The protein UPF0235 GX659_03485, from a bacterium, offers a binder a mixed surface. Its strand from Ile67 to Lys71 presents both side chains and backbone groups that can form hydrogen bonds. Around it lie oily residues (Ile53, Leu73, Leu81) and charged ones (Arg6, Asp10, Glu50, Lys71). A binder must cover the oily parts without leaving the charges and backbone groups unsatisfied.

The binder is a nanobody, which reaches its target mainly through three loops, CDR1 to CDR3. Residues are numbered sequentially along each chain.

Target sequence: MDLNFRKTSDGIVLNCRVTPRAKKSAIKGERLGVLQVALNAPPVDGKANEELIRLLSKSTGIPKSRILIIKGLAGRDKSVLFQGVTEKDLVFK
Starting nanobody: DVQLQASGGGSVQAGGSLRLSCVASQNILSAKIPGWYRQVPGSQRERVALIGDYNAQYAGSVEGRFTISRDNAKNSIYLQMNNLKPEDSAVYYCRAKGSSEYWGQGTQVTVSS

Co-folded model of the target and the binder:
Amino acid sequence: MDLNFRKTSDGIVLNCRVTPRAKKSAIKGERLGVLQVALNAPPVDGKANEELIRLLSKSTGIPKSRILIIKGLAGRDKSVLFQGVTEKDLVFK
Amino acid sequence: DVQLQASGGGSVQAGGSLRLSCVASQNILSAKIPGWYRQVPGSQRERVALIGDYNAQYAGSVEGRFTISRDNAKNSIYLQMNNLKPEDSAVYYCRAKGSSEYWGQGTQVTVSS
């Protein structure tokens, strides 16, 4: 995967494009440096955001407490910070 | 230029609570990663909490005791500090991070046993 990682003093930022209401939550790949994510969750009441954090945590092994959605509260385009890791640690299974 | 004004520090006994406030001079907190850091003399500034659009992150030493929050209409972030311990004594700084980094003036928190 050729993801566009941004290094910051707080960790690594990447962009995601989410598709809610999927039958199965999964990492679908990459498009133009943006992680493509299907979520088995409705896009209401923070349910998609919680499922995104759960899936990213499961896929990378990084605890949920180190995953911050910094931008994209209500939209499909998200910016996500992974704290205390390097690009080498950010592997999606 | 953006200015951040931190306030709400003081002295409390262990087990007490304090609420810190940080007000920005412009509406930039929604576009940057706001947070709280702290520093004791002779040590590096350490991250206490960051807040994003949806959720927050905490240093392990404060998780469950501290809560960061924001009010974008007032250009403010807050840090509610409960069950304070002597090791929480420090100068607390608010920060906003984007392409530029903005720091508030510190506010002293002193927790006595």

Every structure and every ranking here was computed by a structure prediction model, and none was measured in a laboratory.

In the starting model, CDR2 did most of the work. The binder's Asp53 and Tyr54 paired backbone to backbone with target Ile69, Asn55 hydrogen-bonded to the backbone of Ile67 and Ile69, and Gln57 reached Arg66, Leu68 and Gln83. In CDR1, Ile33 touched Ile70; in CDR3, Arg95 formed a salt bridge with Asp10. This was the first working design.

Trial 1 placed serine in place of Asp53, asparagine in place of Tyr54 and tryptophan in place of Ala56, all in CDR2. It ranked far worse, and the working design stayed. Asp53 had lain against target Ile70, Lys71 and Leu73, while Tyr54 had covered a pocket from Gly46 to Leu73. The model could not place the variant reliably, so its new contacts are unknown. One likely factor is the loss of Asp53's negative charge beside Lys71.

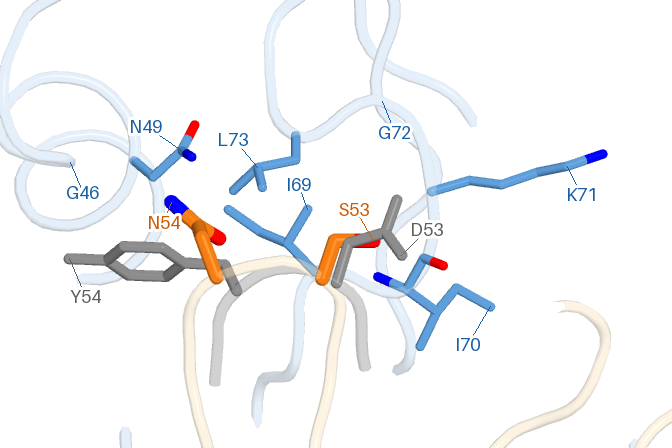
Serine in place of Asp53 and asparagine in place of Tyr54, near target Asn49, Ile69 and Lys71; old side chains are gray, new ones orange and target residues blue. Dashes in these pictures mark polar contacts in a single prediction; the text counts only contacts that most of the models share.

Trial 2 combined glycine in place of Ser30 (CDR1) with valine in place of Ile51 and asparagine in place of Asp53 (CDR2). Predicted binding was far weaker, and nothing was carried forward. Ser30 and Ile51 had made only slight contact with Lys71 and Leu68. Asparagine is close to aspartate in size but uncharged, so the missing charge near Lys71 may again have mattered. With no dependable placement, that remains an inference.

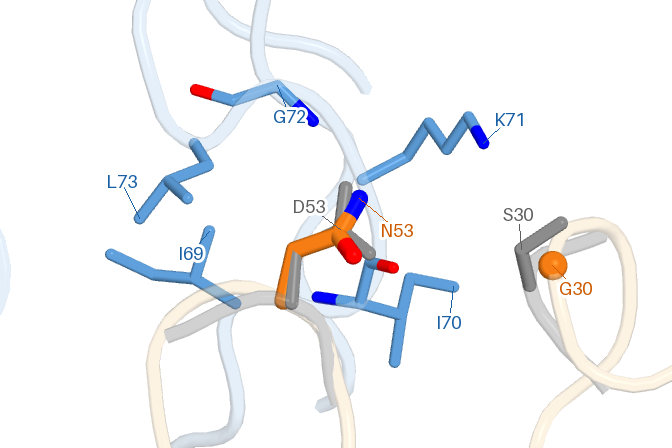
Asparagine in place of Asp53 and glycine in place of Ser30, laid onto the earlier pose near target Ile70, Lys71 and Gly72.

Trial 3 tested leucine in place of Ile51, asparagine in place of Asp53 and tyrosine in place of Arg95. The variant was far inferior by the score, so the working design was kept. Here too the model gave no trustworthy arrangement. Besides the charge at position 53, the substitutions removed Arg95's positive charge, which had paired with target Asp10. The trial cannot separate the two losses.

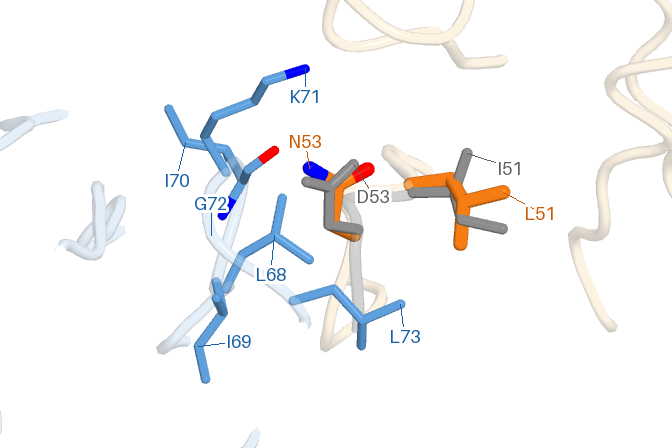
Asparagine in place of Asp53 and leucine in place of Ile51, laid onto the earlier pose near target Leu68, Ile69 and Lys71.

Trial 4 brought in aspartate in place of Lys32 (CDR1), glutamate in place of Asp53 and phenylalanine in place of Tyr54. It ranked better, and all three substitutions entered the working design. Residue 32 touched nothing before or after. Glu53 kept the negative charge by Lys71 and hydrogen-bonded to the backbone of Gly72 and Leu73. Phe54 lost tyrosine's hydrogen bonds to Gly46 and Glu50 but covered the same residues, which suggests that its aromatic surface counted for more than its hydroxyl.

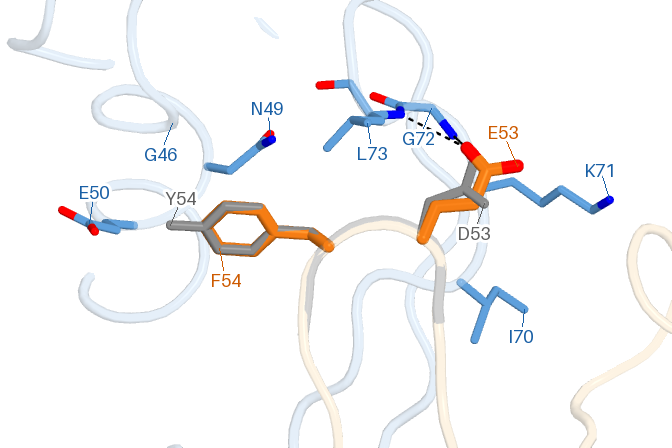
Phenylalanine in place of Tyr54 and glutamate in place of Asp53, near target Glu50, Lys71 and Leu73.

Trial 5 introduced arginine in place of Ile33, tyrosine in place of Phe54 and serine in place of Ala56. Predicted affinity decreased, and the working design stood. Ile33 had rested on target Ile70 and Leu81; Arg33 instead paired with Asp10 but came close to Arg6, where like charges probably repelled. Tyr54 regained its bond to the backbone of Gly46 yet no longer lay against Gly46 or Glu50. Ser56, like Ala56, only grazed Leu68.

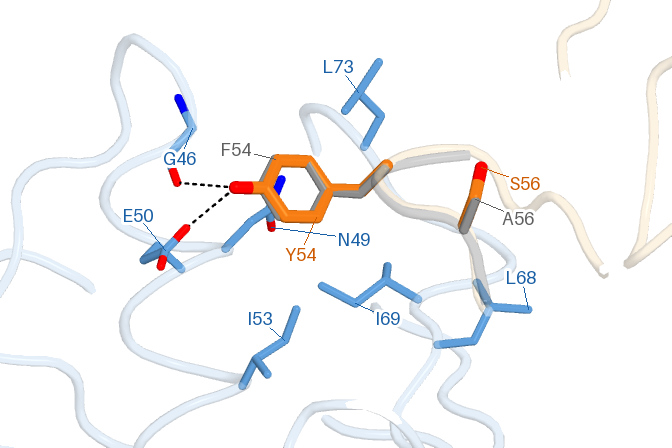
Tyrosine in place of Phe54 and serine in place of Ala56, near target Gly46, Glu50 and Ile53.

Trial 6 carried aspartate in place of Ser30, tyrosine in place of Ile51 and glutamine in place of Gly52. This combination ranked far worse and was dropped. Gly52 had sat lightly against target Leu68, Ile69 and Ile70, with no side chain of its own. Bulk there may have disturbed the close approach to the strand, but the model settled on no clear pose.

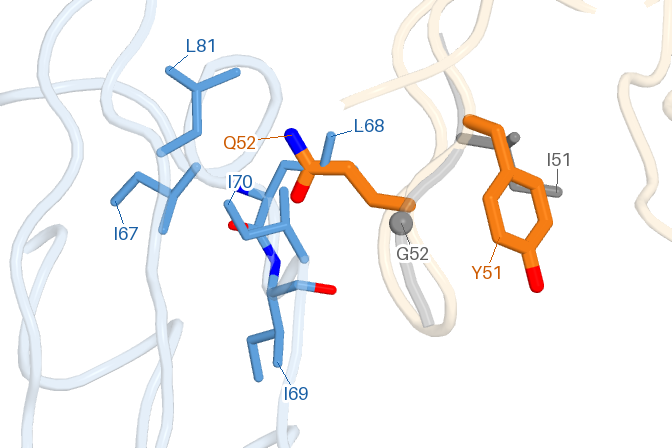
Glutamine in place of Gly52 and tyrosine in place of Ile51, laid onto the earlier pose near target Leu68, Ile69 and Ile70.

Trial 7 used tryptophan in place of Ile33, phenylalanine in place of Arg95 and aspartate in place of Glu101 (CDR3). Predicted binding was essentially unchanged, so the working design was retained. Trp33 gained contacts with target Thr8, Asp10 and Val13 and a hydrogen bond to Asp10. Phe95, being uncharged, lost the salt bridge to that same aspartate. The gain and the loss may have roughly cancelled.

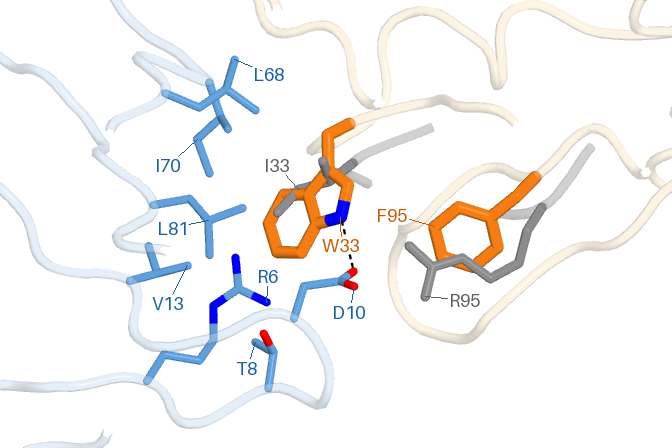
Tryptophan in place of Ile33 and phenylalanine in place of Arg95, near target Asp10, Val13 and Ile70.

Trial 8 paired methionine in place of Phe54 with tyrosine in place of Asn55 and phenylalanine in place of Gln57. It was far inferior by the score, and the working design remained. Asn55's side chain had been bonded to the backbone of target Ile67 and Ile69. Tyrosine is much larger and lacks the amide group, a plausible reason for trouble, although three neighboring positions changed together and no reliable pose emerged.

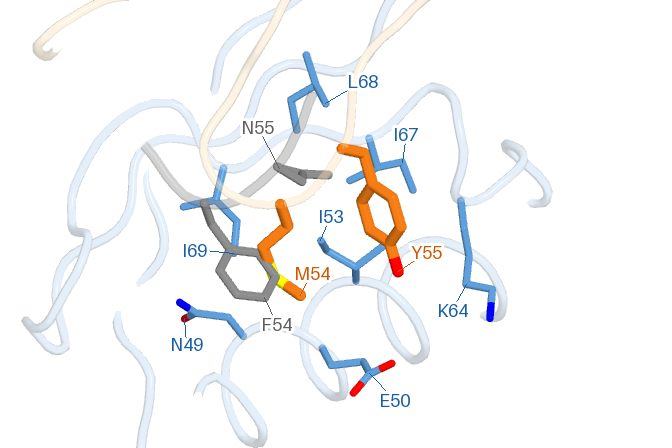
Methionine in place of Phe54 and tyrosine in place of Asn55, near target Ile53, Ile67 and Ile69.

Trial 9 set tryptophan in place of Ser30, valine in place of Gly52 and isoleucine in place of Phe54. Predicted affinity decreased sharply, and none of the three was kept. Isoleucine is oily but not aromatic, so it offers less flat surface to the pocket around Asn49, Ile53 and Leu73. Valine also added bulk at glycine's place by the strand. The variant's own contacts could not be read.

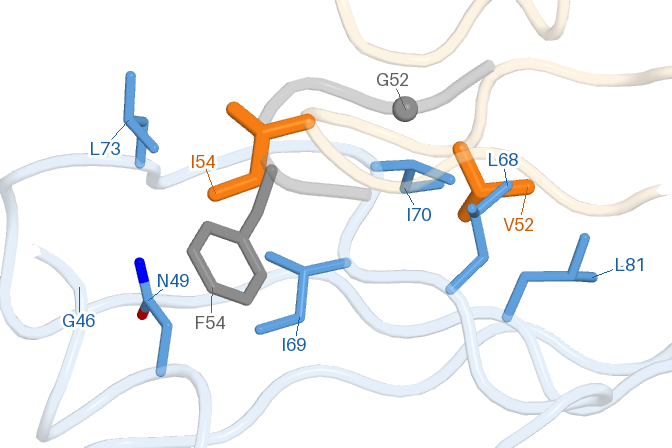
Isoleucine in place of Phe54 and valine in place of Gly52, laid onto the earlier pose near target Asn49, Ile69 and Leu73.

Trial 10 joined phenylalanine in place of Leu50, histidine in place of Gly52 and threonine in place of Gln57. The result ranked far worse, leaving the working design as it was. Leu50 had leaned on target Asp10 and Gln57 on Gln83. Histidine was the third bulkier residue tried at position 52, and crowding is again a fair suspicion, though not an isolated cause.

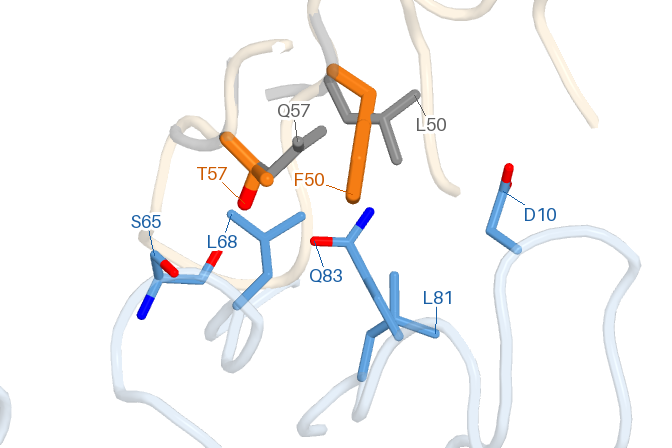
Threonine in place of Gln57 and phenylalanine in place of Leu50, laid onto the earlier pose near target Asp10, Leu68 and Gln83.

Trial 11 included threonine in place of Ile51, methionine in place of Asn55 and leucine in place of Ala56. Predicted binding was far weaker, and the substitutions were discarded. Methionine has no amide with which to replace Asn55's hydrogen bonds to the backbone of Ile67 and Ile69. That loss probably contributed, but the pose was too uncertain to confirm it.

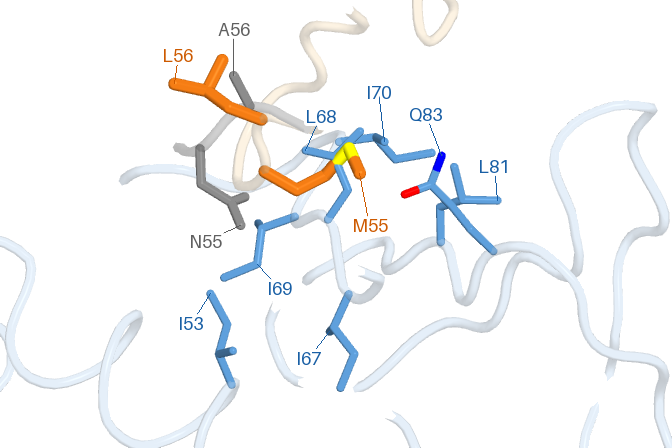
Methionine in place of Asn55 and leucine in place of Ala56, laid onto the earlier pose near target Ile67, Leu68 and Ile69.

Trial 12 contained tryptophan in place of Ser30, phenylalanine in place of Asn55 and valine in place of Ala56. It too ranked far worse, and the working design held. Phenylalanine, like methionine, cannot make asparagine's side-chain hydrogen bonds to the strand. Once more the model offered no firm placement, and the other two changes may share the blame.

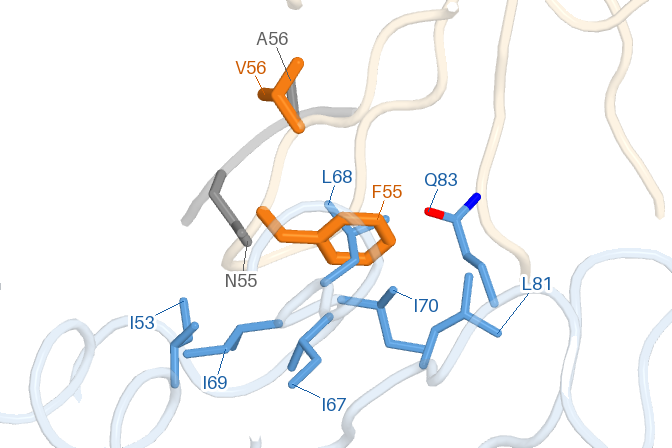
Phenylalanine in place of Asn55 and valine in place of Ala56, laid onto the earlier pose near target Ile67, Leu68 and Ile69.

Trial 13 had arginine in place of Ser30, valine in place of Ala31 and lysine in place of Phe54. The score fell far below that of the working design, which was kept. Lysine swaps an aromatic ring for a flexible, charged chain, poorly suited to target Ile53, Ile69 and Leu73, even with Glu50 nearby. No confident new contacts were available to test this.

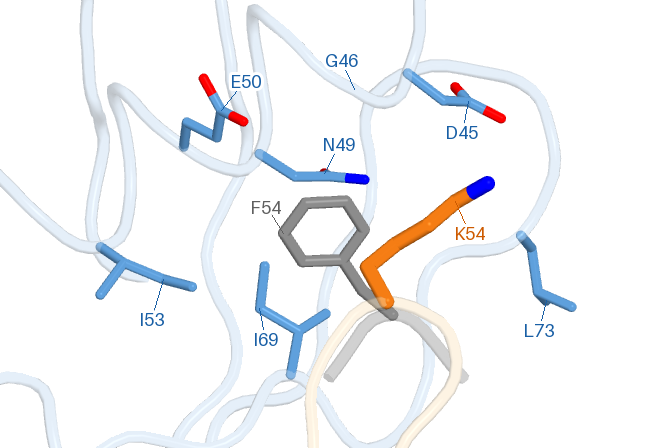
Lysine in place of Phe54, near target Asn49, Glu50, Ile53 and Leu73.

Trial 14 substituted glutamate in place of Ala31, methionine in place of Ile33 and tyrosine in place of Ile51. Predicted binding was weaker, and the working design stayed. Yet Glu31 gained a salt bridge with target Lys71, Met33 added Thr8 and Val13 to its contacts, and Tyr51 lightly touched Leu68 and Ile70. These contacts do not explain the decline.

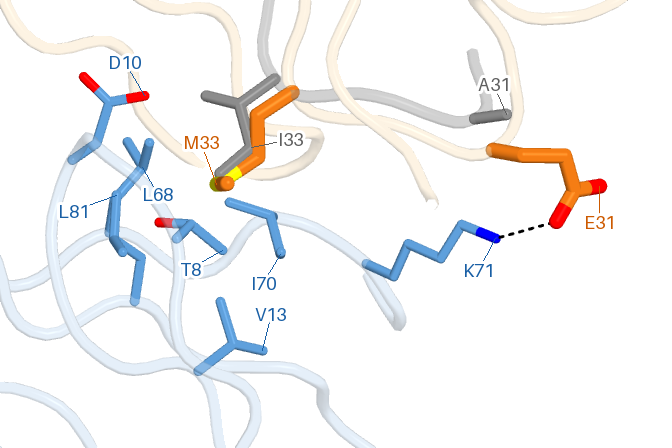
Methionine in place of Ile33 and glutamate in place of Ala31, near target Val13, Ile70 and Lys71.

Trial 15 tried valine in place of Ile33, valine in place of Leu50 and tryptophan in place of Phe54. It ranked worse, and no change was adopted. Val33 kept Leu81 but lost Ile70; Val50 lost Asp10; and Trp54 no longer reached Glu50 or Ile53. The unchanged binder Tyr37 also lost its hydrogen bond to Asp10. Tryptophan's larger size may fit the pocket less well than phenylalanine.

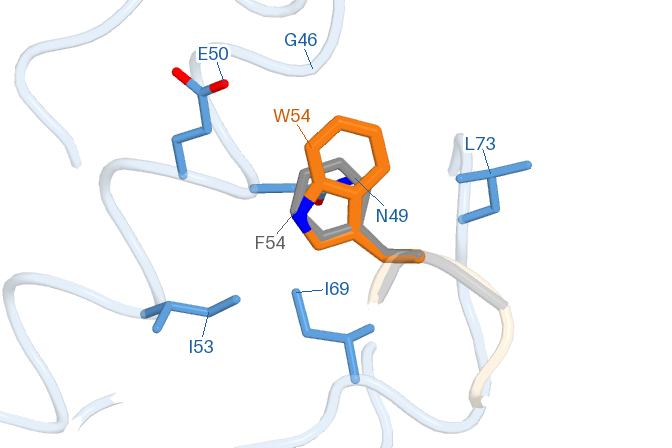
Tryptophan in place of Phe54, near target Gly46, Glu50, Ile53 and Leu73.

Trial 16 put together glycine in place of Leu50, aspartate in place of Glu53 and arginine in place of Lys97 (CDR3). The variant was inferior by the score, so Glu53 and its neighbors stayed. Asp53 kept the strand pairing and the bond to the backbone of Gly72 but lost the one to Leu73. Gly50 gave up contact with Asp10. Arg97 came near target Arg6, and repulsion between like charges may have added to the cost.

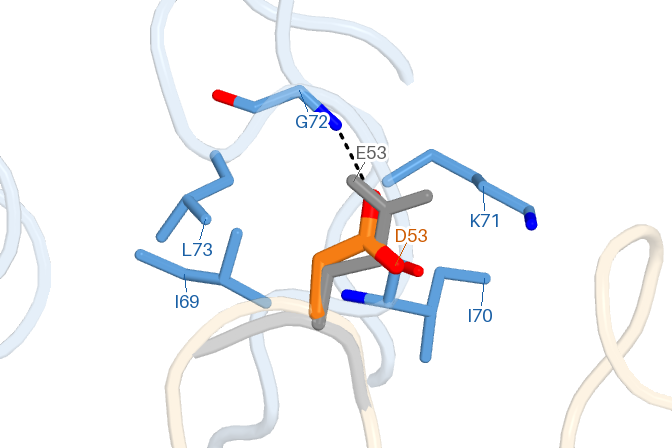
Aspartate in place of Glu53, near target Ile69, Lys71, Gly72 and Leu73.

Trial 17 made threonine in place of Leu29, valine in place of Ile33 and leucine in place of Gln57. Predicted affinity increased, and all three joined the working design. Residue 29 touched nothing either way, and Val33 kept Ile70 but lost Leu81. Gln57 had rested only on Gln83, whereas Leu57 spread over Ser65, Arg66, Ile67, Leu68 and Gln83. That wider contact is the likeliest source of the gain, though the trial does not isolate it.

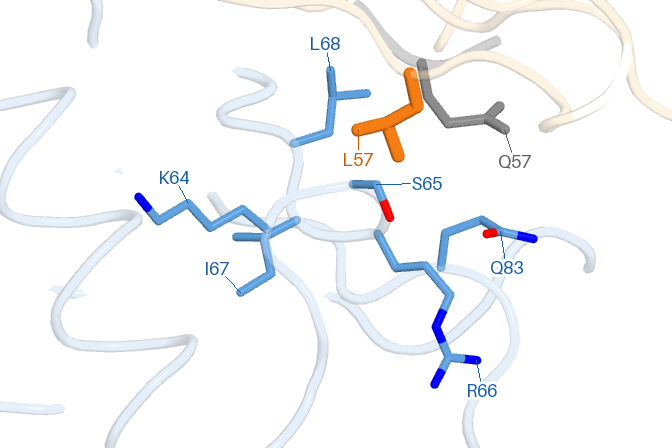
Leucine in place of Gln57, near target Ser65, Arg66, Leu68 and Gln83.

Trial 18 featured asparagine in place of Ser30, phenylalanine in place of Ala31 and leucine in place of Pro34, all in CDR1. It ranked better, and all three were carried forward. The backbones of Thr29 and Phe31 now hydrogen-bonded to Lys71. Asp32, present since trial 4, gained a salt bridge with Arg6 and contact with Ile70, while Val33 lost its hold on Ile70. The opposite charges of Asp32 and Arg6 offer a reasonable explanation, although no single substitution can be credited.

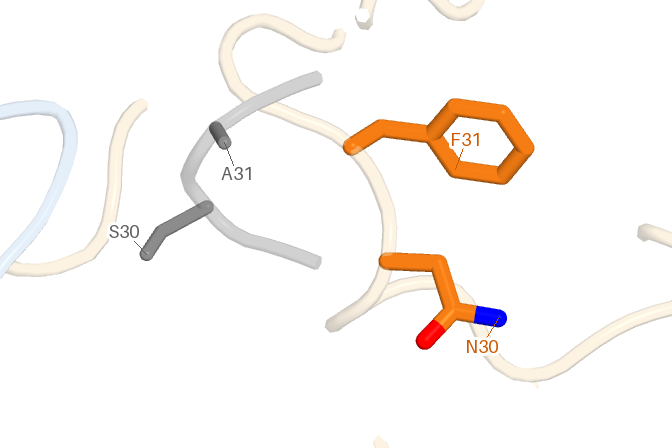
Asparagine in place of Ser30 and phenylalanine in place of Ala31, with the old binder laid onto the new pose and no target residue close enough to be drawn.

That last variant was the overall best, and it ranked far better than the starting nanobody. It combines the substitutions from trials 4, 17 and 18.

Final nanobody: DVQLQASGGGSVQAGGSLRLSCVASQNITNFDVLGWYRQVPGSQRERVALIGEFNALYAGSVEGRFTISRDNAKNSIYLQMNNLKPEDSAVYYCRAKGSSEYWGQGTQVTVSS

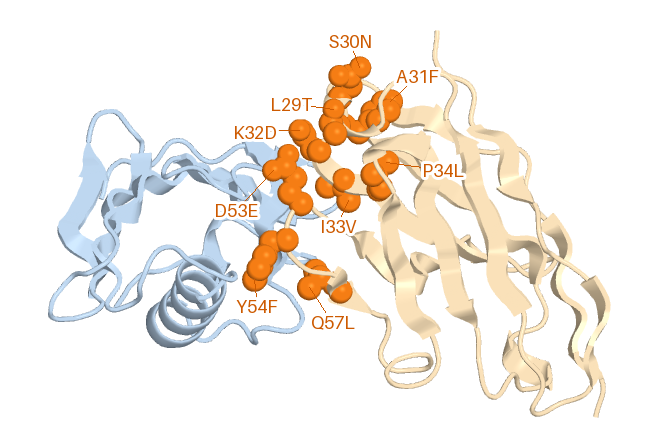
The whole final complex, with the target pale blue, the binder pale orange and the side chains that differ from the start shown as orange spheres.

What the predictions favor is a CDR2 laid along the target's strand, with each position doing a different job. Position 53 wants a negative charge beside Lys71: both neutral replacements fell far behind, and glutamate outlasted aspartate, though never in a single-change test. Position 54 wants an aromatic side chain over Asn49, Ile53, Ile69 and Leu73. Phenylalanine is the one retained; tyrosine and tryptophan came in variants that ranked worse, and the non-aromatic choices in variants that ranked far worse. Position 55 should stay asparagine, whose side chain bonds to the strand's backbone; the three larger replacements all came in failing combinations. At position 57, leucine covers the surface from Ser65 to Gln83 well, whereas phenylalanine and threonine appeared only in poor company.

Around this core, Asp32 suits Arg6 and Arg95 suits Asp10, although losing Arg95 was not always costly in the predictions. It seems wise to avoid added positive charge near Arg6, side chains at Gly52, and changes at Ala56, none of which was ever retained. Position 33 is less clear: valine appeared in both a weaker and a stronger variant, so its neighbors matter. Because substitutions always came in threes, these are leanings to test one at a time, and only experiment can show whether the final design binds.